Reading a binder surface around W61

W61 is the residue to notice first on this target, a SPOR domain-containing protein. It is a broad aromatic side chain on a helix, with K64 and R68 further along the same helix and L57 just before it. Nearby strands add F52 and W87, and a loop adds H111 and L112. The binder is a small helical protein that sets two of its helices, helix 2 and helix 3, against this patch. All structures and outcomes here are computed, and no laboratory measurement has tested them.

Target sequence: MPAATKVAAENTKTKPAAKNAKTKLADADEPKSKGKKKKNPKATYAIQVGAFKDKSLASDWVKKMQSRFGEHLTDSTTQIAKNDNGWYRTRFATLTKEQAAAACKSISAKHLDCMVIKPEA

Starting binder, the first reference: MSEVERFLREIIREFFDAIERGEVPKPESGGKLKPGRRALTLSELQDLADVALELARRRIRERFPGDPAAMAEAERLFRNIYLDAWLDRVENAQ

In silico complex, binder last:
């Protein structure tokens, strides 16, 4: 004769969500700043838009690419890294596969070099 | 726009025009670029950057003699103007 027939996970009821009669959706209503520290697990791709012998030229190039293709690069992180041959690779990381593909498609349509960089295995 | 910036933009425009006329030697071959409307590749742009900078420094020194502030401004603006001028030609190439 236990009176515990209520489902603890079910917020009572007949609602499509917790908006039914009682418990508010404060959590769903405000995706807290804690979520901003999580990385998007699918944003593991990058694009490479050039390589330069001059670091300052690479930096200015990145700014040009951000300015001209900003719609594709808003959430990206910029990487300028010197390889063993002395070239500074210019990349925009923290993109999903779809974002990287769309960015390179747009950049290549302007006759500029772009290569999608897959995540490390 | 400052007078230095305006003059630097003119210098760089003339540089790319000369390249399109085949008047600037390619750095690695000693031959000239083929005349036409084809924009430089990004690799060629970089190979010629030092040549373009030295040309610009010479022209700035001649126009603004004894003016280290003008030279510093031109050097500060060079990469931005060089890249913009090239990008405009790439985007407008048919």
């Amino acid at each position: 004769m236990p009176a515990a027939t209520k489902v603890a996970a079910e917020n009572t009821k007949t609602k499509p969500a917790a908006k039914n009669a009682k418990t508010k959706l404060a959590d769903a209503d405000e995706p807290k700043s804690k979520g901003k520290k999580k990385k998007n697990p699918k944003a593991t791709y990058a694009i490479q838009v050039g390589a330069f012998k001059d670091k300052s030229l690479a930096s200015d190039w990145v700014k040009k690419m951000q300015s001209r293709f900003g719609e594709h690069l808003t959430d990206s992180t910029t990487q300028i890294a010197k390889n063993d041959n002395g070239w500074y690779r210019t990349r925009f990381a923290t993109l999903t596969k779809e974002q990287a593909a769309a960015a390179c498609k747009s950049i290549s349509a302007k006759h500029l070099d772009c290569m999608v960089i897959k995540p490390e295995a | 726009m400052s007078e230095v910036e305006r003059f630097l933009r003119e210098i760089i425009r003339e540089f790319f025009d000369a390249i399109e006329r085949g008047e600037v030697p390619k750095p690695e071959s000693g031959g000239k670029l083929k005349p036409g409307r084809r924009a430089l590749t990004l690799s060629e742009l970089q190979d010629l950057a030092d040549v373009a900078l030295e040309l610009a420094r010479r022209r700035i020194r001649e126009r603004f003699p004894g003016d280290p502030a003008a030279m510093a401004e031109a050097e500060r603006l060079f990469r931005n103007i060089y890249l913009d001028a090239w990008l405009d030609r790439v985007e407008n190439a048919q």

1. Three positions on binder helix 3 change together: R to H at 79, D to Q at 84, and L to D at 87. In the reference, R79 packs against S56 and L57 and pairs with the charge of D60. D84 forms salt bridges with K64 and R68, while L87 lies against W61, K64, R68 and L112. Can the helix take all three mutations? The calculation strongly disfavors the variant, and the reference stays. The model finds no dependable placement, so there are no new contacts to read. One likely problem is a charged aspartate where a greasy leucine met W61 and L112.

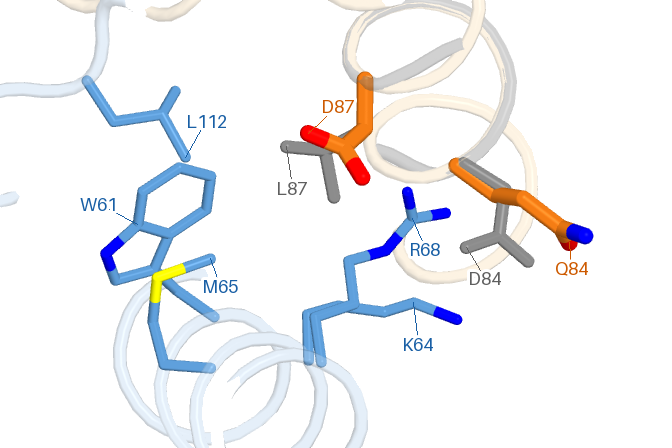
Close-up of L87D and D84Q laid onto the earlier design's pose, with the old side chains gray, the new ones orange and target residues W61, K64, M65, R68 and L112 blue. Only one of the repeated predictions is pictured each time, with dashes for its possible hydrogen bonds; only those that persist from model to model count as bonds in the text.

2. Now Q becomes H at position 46 on helix 2, and E becomes Q at position 91 near the end of helix 3. Q46 packs on F52 and hydrogen-bonds to the backbone of A51 and K53; E91 forms a salt bridge with R68. Does polar-for-polar exchange preserve the fit? Predicted binding is far weaker, so the reference is kept. No reliable pose emerges. Histidine's ring differs in shape from glutamine's slim chain and may not keep the same backbone bonds, though the two mutations cannot be separated.

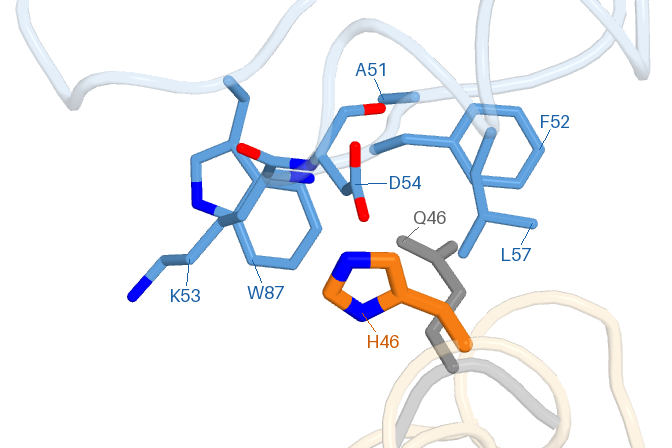
Close-up of Q46H with target residues A51, F52, K53, D54, L57 and W87.

3. What if two leucines on helix 3 are resized, L to F at position 83 and L to V at position 87? L83 touches L57, D60, W61 and K64, and L87 covers W61, K64, R68 and L112. Both replacements remain hydrophobic. Even so, the modelled interface deteriorates badly, and the reference holds. The binder's placement cannot be trusted, so the contacts do not say which mutation matters more. A larger ring at one site and a shorter chain at the other may both upset a close fit.

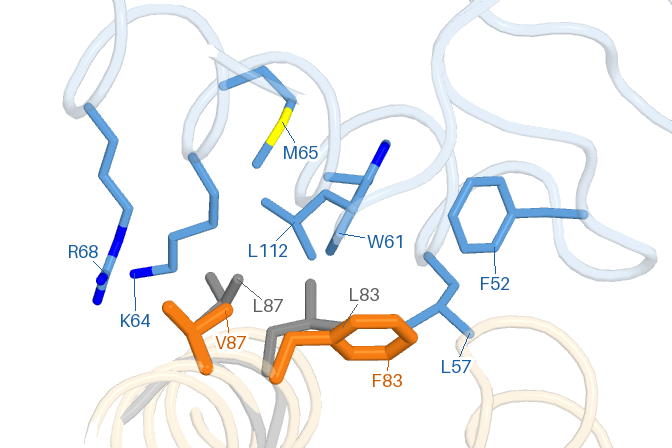
Close-up of L87V and L83F laid onto the earlier design's pose, with target residues F52, L57, W61, K64, M65, R68 and L112.

4. The next variant carries L to Y at 83, D to E at 84, and L to I at 87. The old residues are the two leucines around W61 and, between them, the aspartate paired with K64 and R68. Is keeping the general character of 84 and 87 enough? Not by this estimate: the variant is heavily disfavored and the reference is unchanged. Again the model offers no arrangement worth interpreting. Isoleucine is as greasy as leucine but branches differently, so shape may count here as well as oiliness.

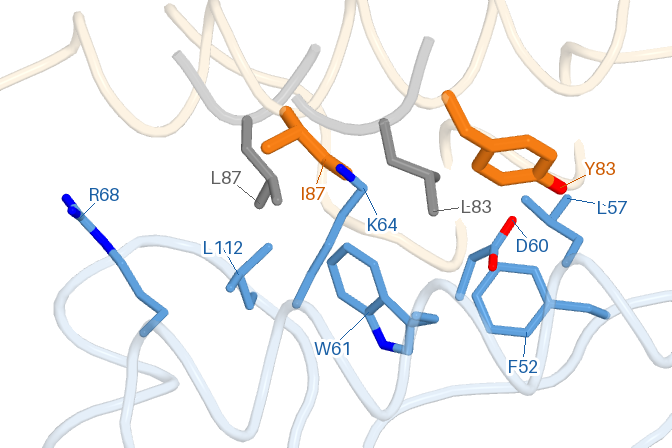
Close-up of L87I and L83Y with target residues F52, L57, D60, W61, K64, R68 and L112.

5. Consider Q to K at position 46 together with L to G at position 87. The first site holds the glutamine that bonds to the backbone of A51 and K53 and rests on F52; the second holds the leucine against W61 and L112. Which way does the prediction move? It falls a long way, and the reference remains. There is no settled pose to inspect. Glycine has no side chain to cover W61, which probably contributes, but the lysine's share is unknown.

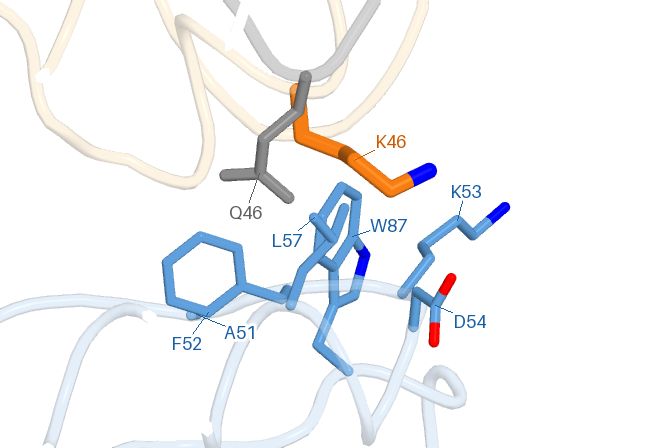
Close-up of Q46K with target residues A51, F52, K53, D54, L57 and W87.

6. Here Q becomes E at 46, R becomes Q at 79, and L becomes V at 87. The reference residues give, in turn, backbone hydrogen bonds to A51 and K53, a salt bridge to D60, and packing over W61, K64, R68 and L112. Can new polar contacts make up for what is exchanged? Predicted binding is weaker, a plain loss, and the reference stays. This time the pose is readable. E46 bonds to the backbone of K53 and D54 and touches F52, K53 and L57; Q79 bonds to S56 and D60; V87 keeps only W61 and R68. Valine's smaller size probably explains its reduced coverage.

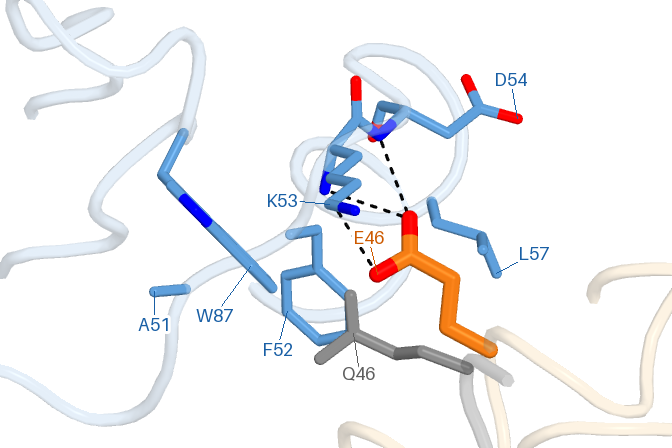
Close-up of Q46E with target residues A51, F52, K53, D54, L57 and W87.

7. Suppose the surface becomes greasier at two sites, Q to V at 46 and N to L at 80, while L becomes Y at 83. Q46 bonds to the target backbone, N80 hydrogen-bonds to K64, and L83 packs around W61. Does added hydrophobic character help? The calculation disfavors it by a wide margin, leaving the reference in place. The modelled complex is too uncertain to give contacts. Valine and leucine cannot form the side-chain hydrogen bonds of Q46 and N80, a plausible part of the cost.

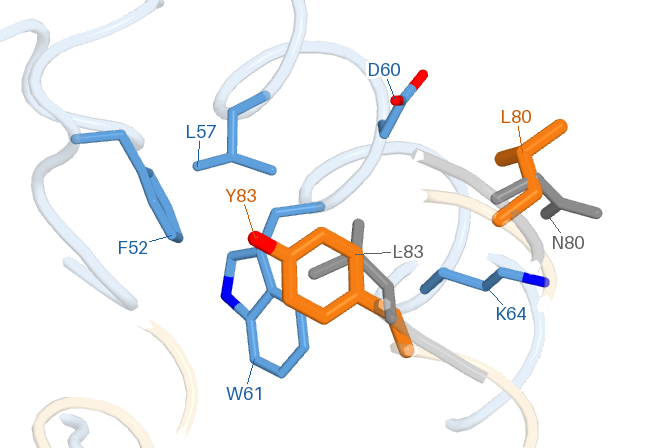
Close-up of L83Y and N80L with target residues F52, L57, D60, W61 and K64.

8. Three glutamates arrive at once: L to E at 42 and Q to E at 46, both on helix 2, and N to E at 92 on helix 3. L42 packs on F52 and W61, Q46 bonds to backbone near F52, and N92 has no lasting target contact. Would extra negative charge suit this site? The modelled interface deteriorates sharply, so the reference is retained. No believable pose results. A charge at 42 is probably a poor match for the aromatic surface of F52 and W61, but the variant does not isolate it.

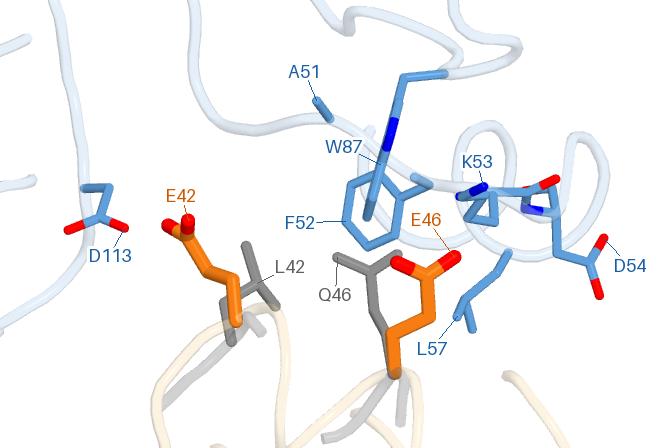
Close-up of Q46E and L42E laid onto the earlier design's pose, with target residues A51, F52, K53, D54, L57, W87 and D113.

9. How does the site respond to Q to R at 46, L to Y at 83, and E to G at 91? These replace the glutamine bonded to the A51 and K53 backbone, the leucine beside W61, and the glutamate paired with R68. Predicted binding is much weaker, and the reference carries on. The contacts cannot be read, because the model is unsure where the binder sits. Arginine is longer than glutamine and charged, which may spoil the fit at 46.

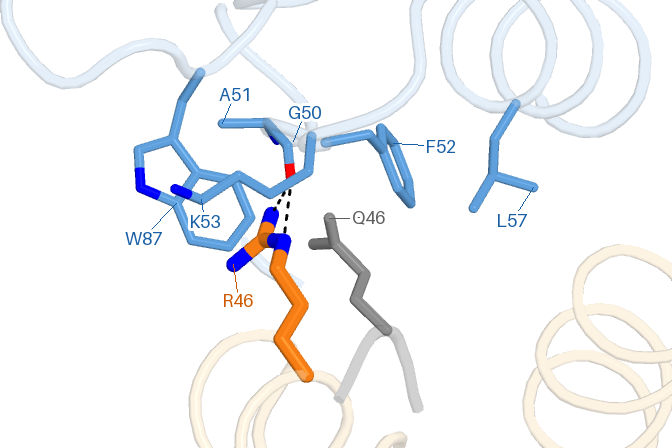
Close-up of Q46R with target residues G50, A51, F52, K53, L57 and W87.

10. Next come A to P at position 39, in the loop before helix 2, and E to M at position 91. A39 has no steady target contact, while E91 holds its salt bridge with R68. Is that charge worth more than a long, greasy side chain? The calculation favors the variant, which becomes the new reference. P39 still makes no steady contact, whereas M91 packs on R68, F69, K110 and L112. Methionine's hydrophobic reach probably repays the lost salt bridge, although the proline's contribution is not isolated.

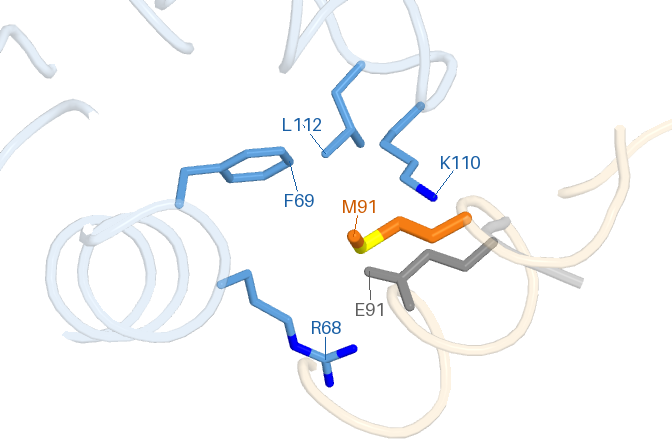
Close-up of E91M with target residues R68, F69, K110 and L112.

11. With P39 and M91 in place, I becomes T at 12 on helix 1, and L becomes Q at 42. I12 does not steadily touch the target; L42 packs on F52 and W61. Can a polar residue replace that leucine? In this pairing, the modelled interface deteriorates clearly, and the reference is unchanged. Q42 touches F52 but no longer W61, and Q46 loses its packing on L57. Less hydrophobic cover may be the reason, though I12T could also matter.

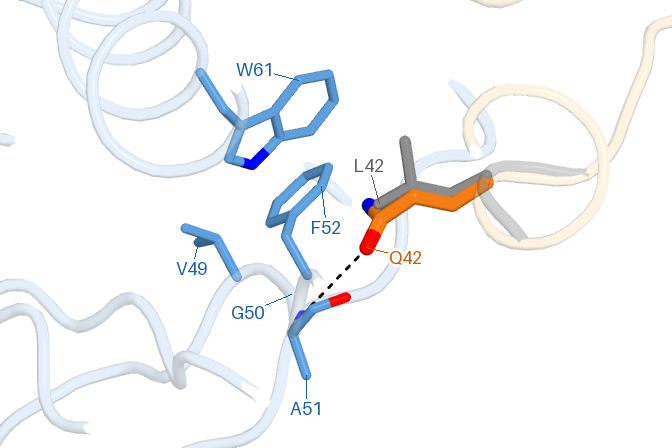
Close-up of L42Q with target residues V49, G50, A51, F52 and W61.

12. Two neighbors on helix 3 change, R to Y at 79 and N to E at 80. R79 contacts L57 and D60, with a salt bridge to the latter, and N80 hydrogen-bonds to K64. What happens when a ring and a negative charge take over? Predicted binding drops greatly; the reference survives. The binder shifts, Y79 packs only on L57, and E80 makes no steady contact. Q46 gains W87 but loses L57 and its bond to the K53 backbone, while L83 also leaves L57. Tyrosine cannot supply the positive charge that met D60, a likely part of the loss.

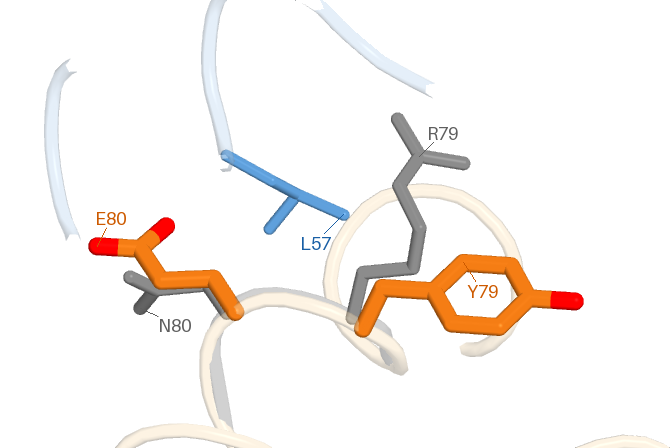
Close-up of R79Y and N80E, with the old binder laid onto the new pose and target residue L57.

13. A different trio follows: R to V at 38 in the loop, L to Q at 42, and W to L at 86 on helix 3. R38 makes no steady contact, L42 packs on F52 and W61, and W86 packs on W61 and L112. Can the interface spare two large hydrophobic contacts? Predicted binding is stronger, and this variant becomes the reference. Q42 now hydrogen-bonds to Q48 and to the backbone of Q48, G50 and D113. V38 grazes H111 and L86 only brushes W61, while S43 gains W87 and L45 gains F52 and W61. Q46 gives up A51's backbone and L57. The polar side chain at 42 probably suits its new surroundings, but the gain belongs to the trio.

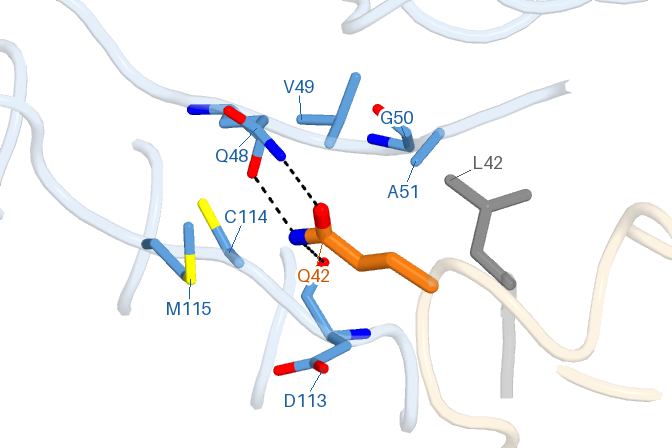
Close-up of L42Q, with the old binder laid onto the new pose and target residues Q48, V49, G50, A51, D113, C114 and M115.

14. From this reference, Q becomes T at 46 and D becomes E at 84. Q46 now packs on F52, K53 and W87 and bonds to the backbone of K53 and D54. D84 has its salt bridges with K64 and R68, plus a hydrogen bond from its own backbone to R68. Does a shorter polar residue at 46 suffice beside a longer acid at 84? The variant is strongly disfavored, and the reference stays. T46 keeps only F52. E84 retains both salt bridges but not the backbone bond, and Q42 loses its contacts with Q48 while gaining W61. Threonine is probably too short to replace glutamine's reach.

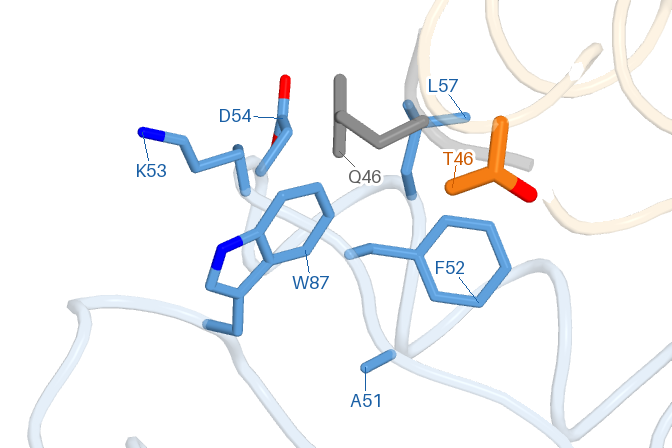
Close-up of Q46T with target residues A51, F52, K53, D54, L57 and W87.

15. P becomes L at 39, R becomes H at 79, and D becomes Q at 84. P39 lightly touches H111, R79 packs on S56 and L57 and pairs with D60, and D84 pairs with K64 and R68. Can hydrogen bonding stand in for charge on helix 3? The modelled interface deteriorates severely, and the reference is kept. H79 bonds to D54 and S56 and still packs on S56 and L57, but the D60 salt bridge is gone. Q84 has only slight contact with K64 and R68, and L39 still grazes H111. Neutral glutamine cannot form D84's salt bridges, which likely hurts.

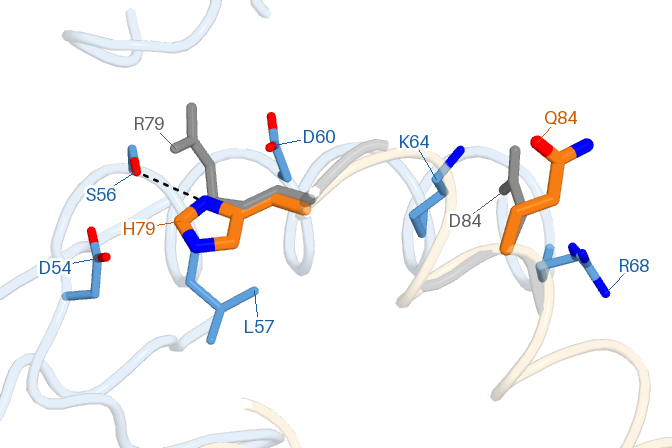
Close-up of R79H and D84Q, with the old binder laid onto the new pose and target residues D54, S56, L57, D60, K64 and R68.

16. Q becomes M at 46, D becomes E at 84, and M becomes A at 91. The glutamine bonds to the backbone of K53 and D54, the aspartate pairs with K64 and R68, and the methionine covers R68, F69, K110 and L112. Does the interface tolerate a greasy 46 and a small 91? Predicted binding is far weaker, so the reference stands. The pose is too uncertain to assign contacts. Alanine is too small to offer methionine's hydrophobic surface, and methionine at 46 lacks glutamine's hydrogen-bonding ability; either may contribute.

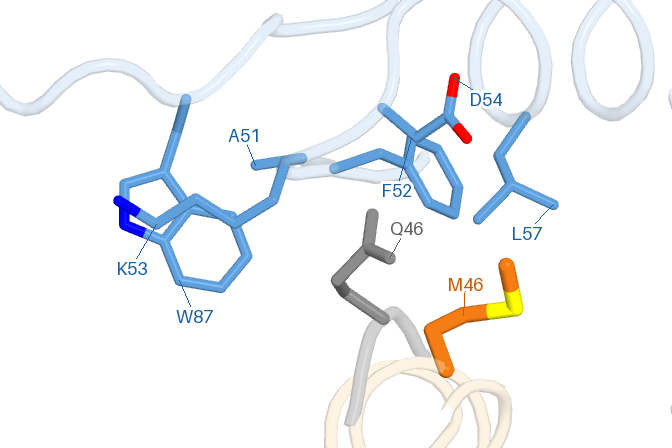
Close-up of Q46M with target residues A51, F52, K53, D54, L57 and W87.

The best design overall is therefore the variant with V38, Q42 and L86, which also carries P39 and M91. The calculation favors it over the starting binder by a large margin, and its modelled interface is a confident one.

Final binder: MSEVERFLREIIREFFDAIERGEVPKPESGGKLKPGRVPLTQSELQDLADVALELARRRIRERFPGDPAAMAEAERLFRNIYLDALLDRVMNAQ

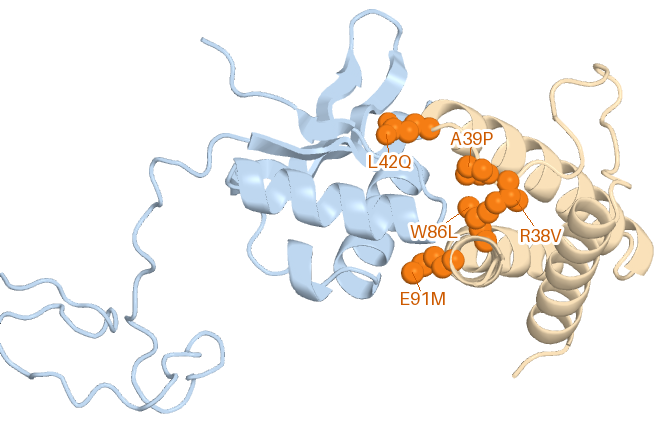
The whole final complex, with the target pale blue, the binder pale orange and the side chains that differ from the start shown as orange spheres.

What this target wants from a binder

The predictions favor a hydrophobic core over W61, flanked by matched charges. Binder positions 83 and 87 carry that core, and leucine is the choice to keep: every variant that changes either one scores worse, even with another hydrophobic residue, though always alongside other mutations. At 91, a long greasy side chain is favored near F69 and L112; glutamine, glycine and alanine all appear in losing combinations.

Around the core, charge and polarity need to match. R79 answers D60, and D84 answers K64 and R68. Replacements at these sites fare worse in company, including glutamate at 84, which keeps the right charge. D88 also pairs with R68 but is never varied. N80 suits K64, while leucine and glutamate there occur only in weaker variants.

On helix 2, glutamine at 46 is the best-supported choice, since charged, greasy and shorter replacements all accompany losses. Position 42 depends more on context: glutamine appears in both a weaker and a stronger variant, and works where it reaches Q48, G50 and D113. W86 seems dispensable in that same setting, though no variant tests it alone.

The things to avoid are charge facing W61, loss of side-chain bulk over it, and greasy residues where the target's backbone offers hydrogen bonds. These are patterns in predictions, and only experiments can show whether they hold.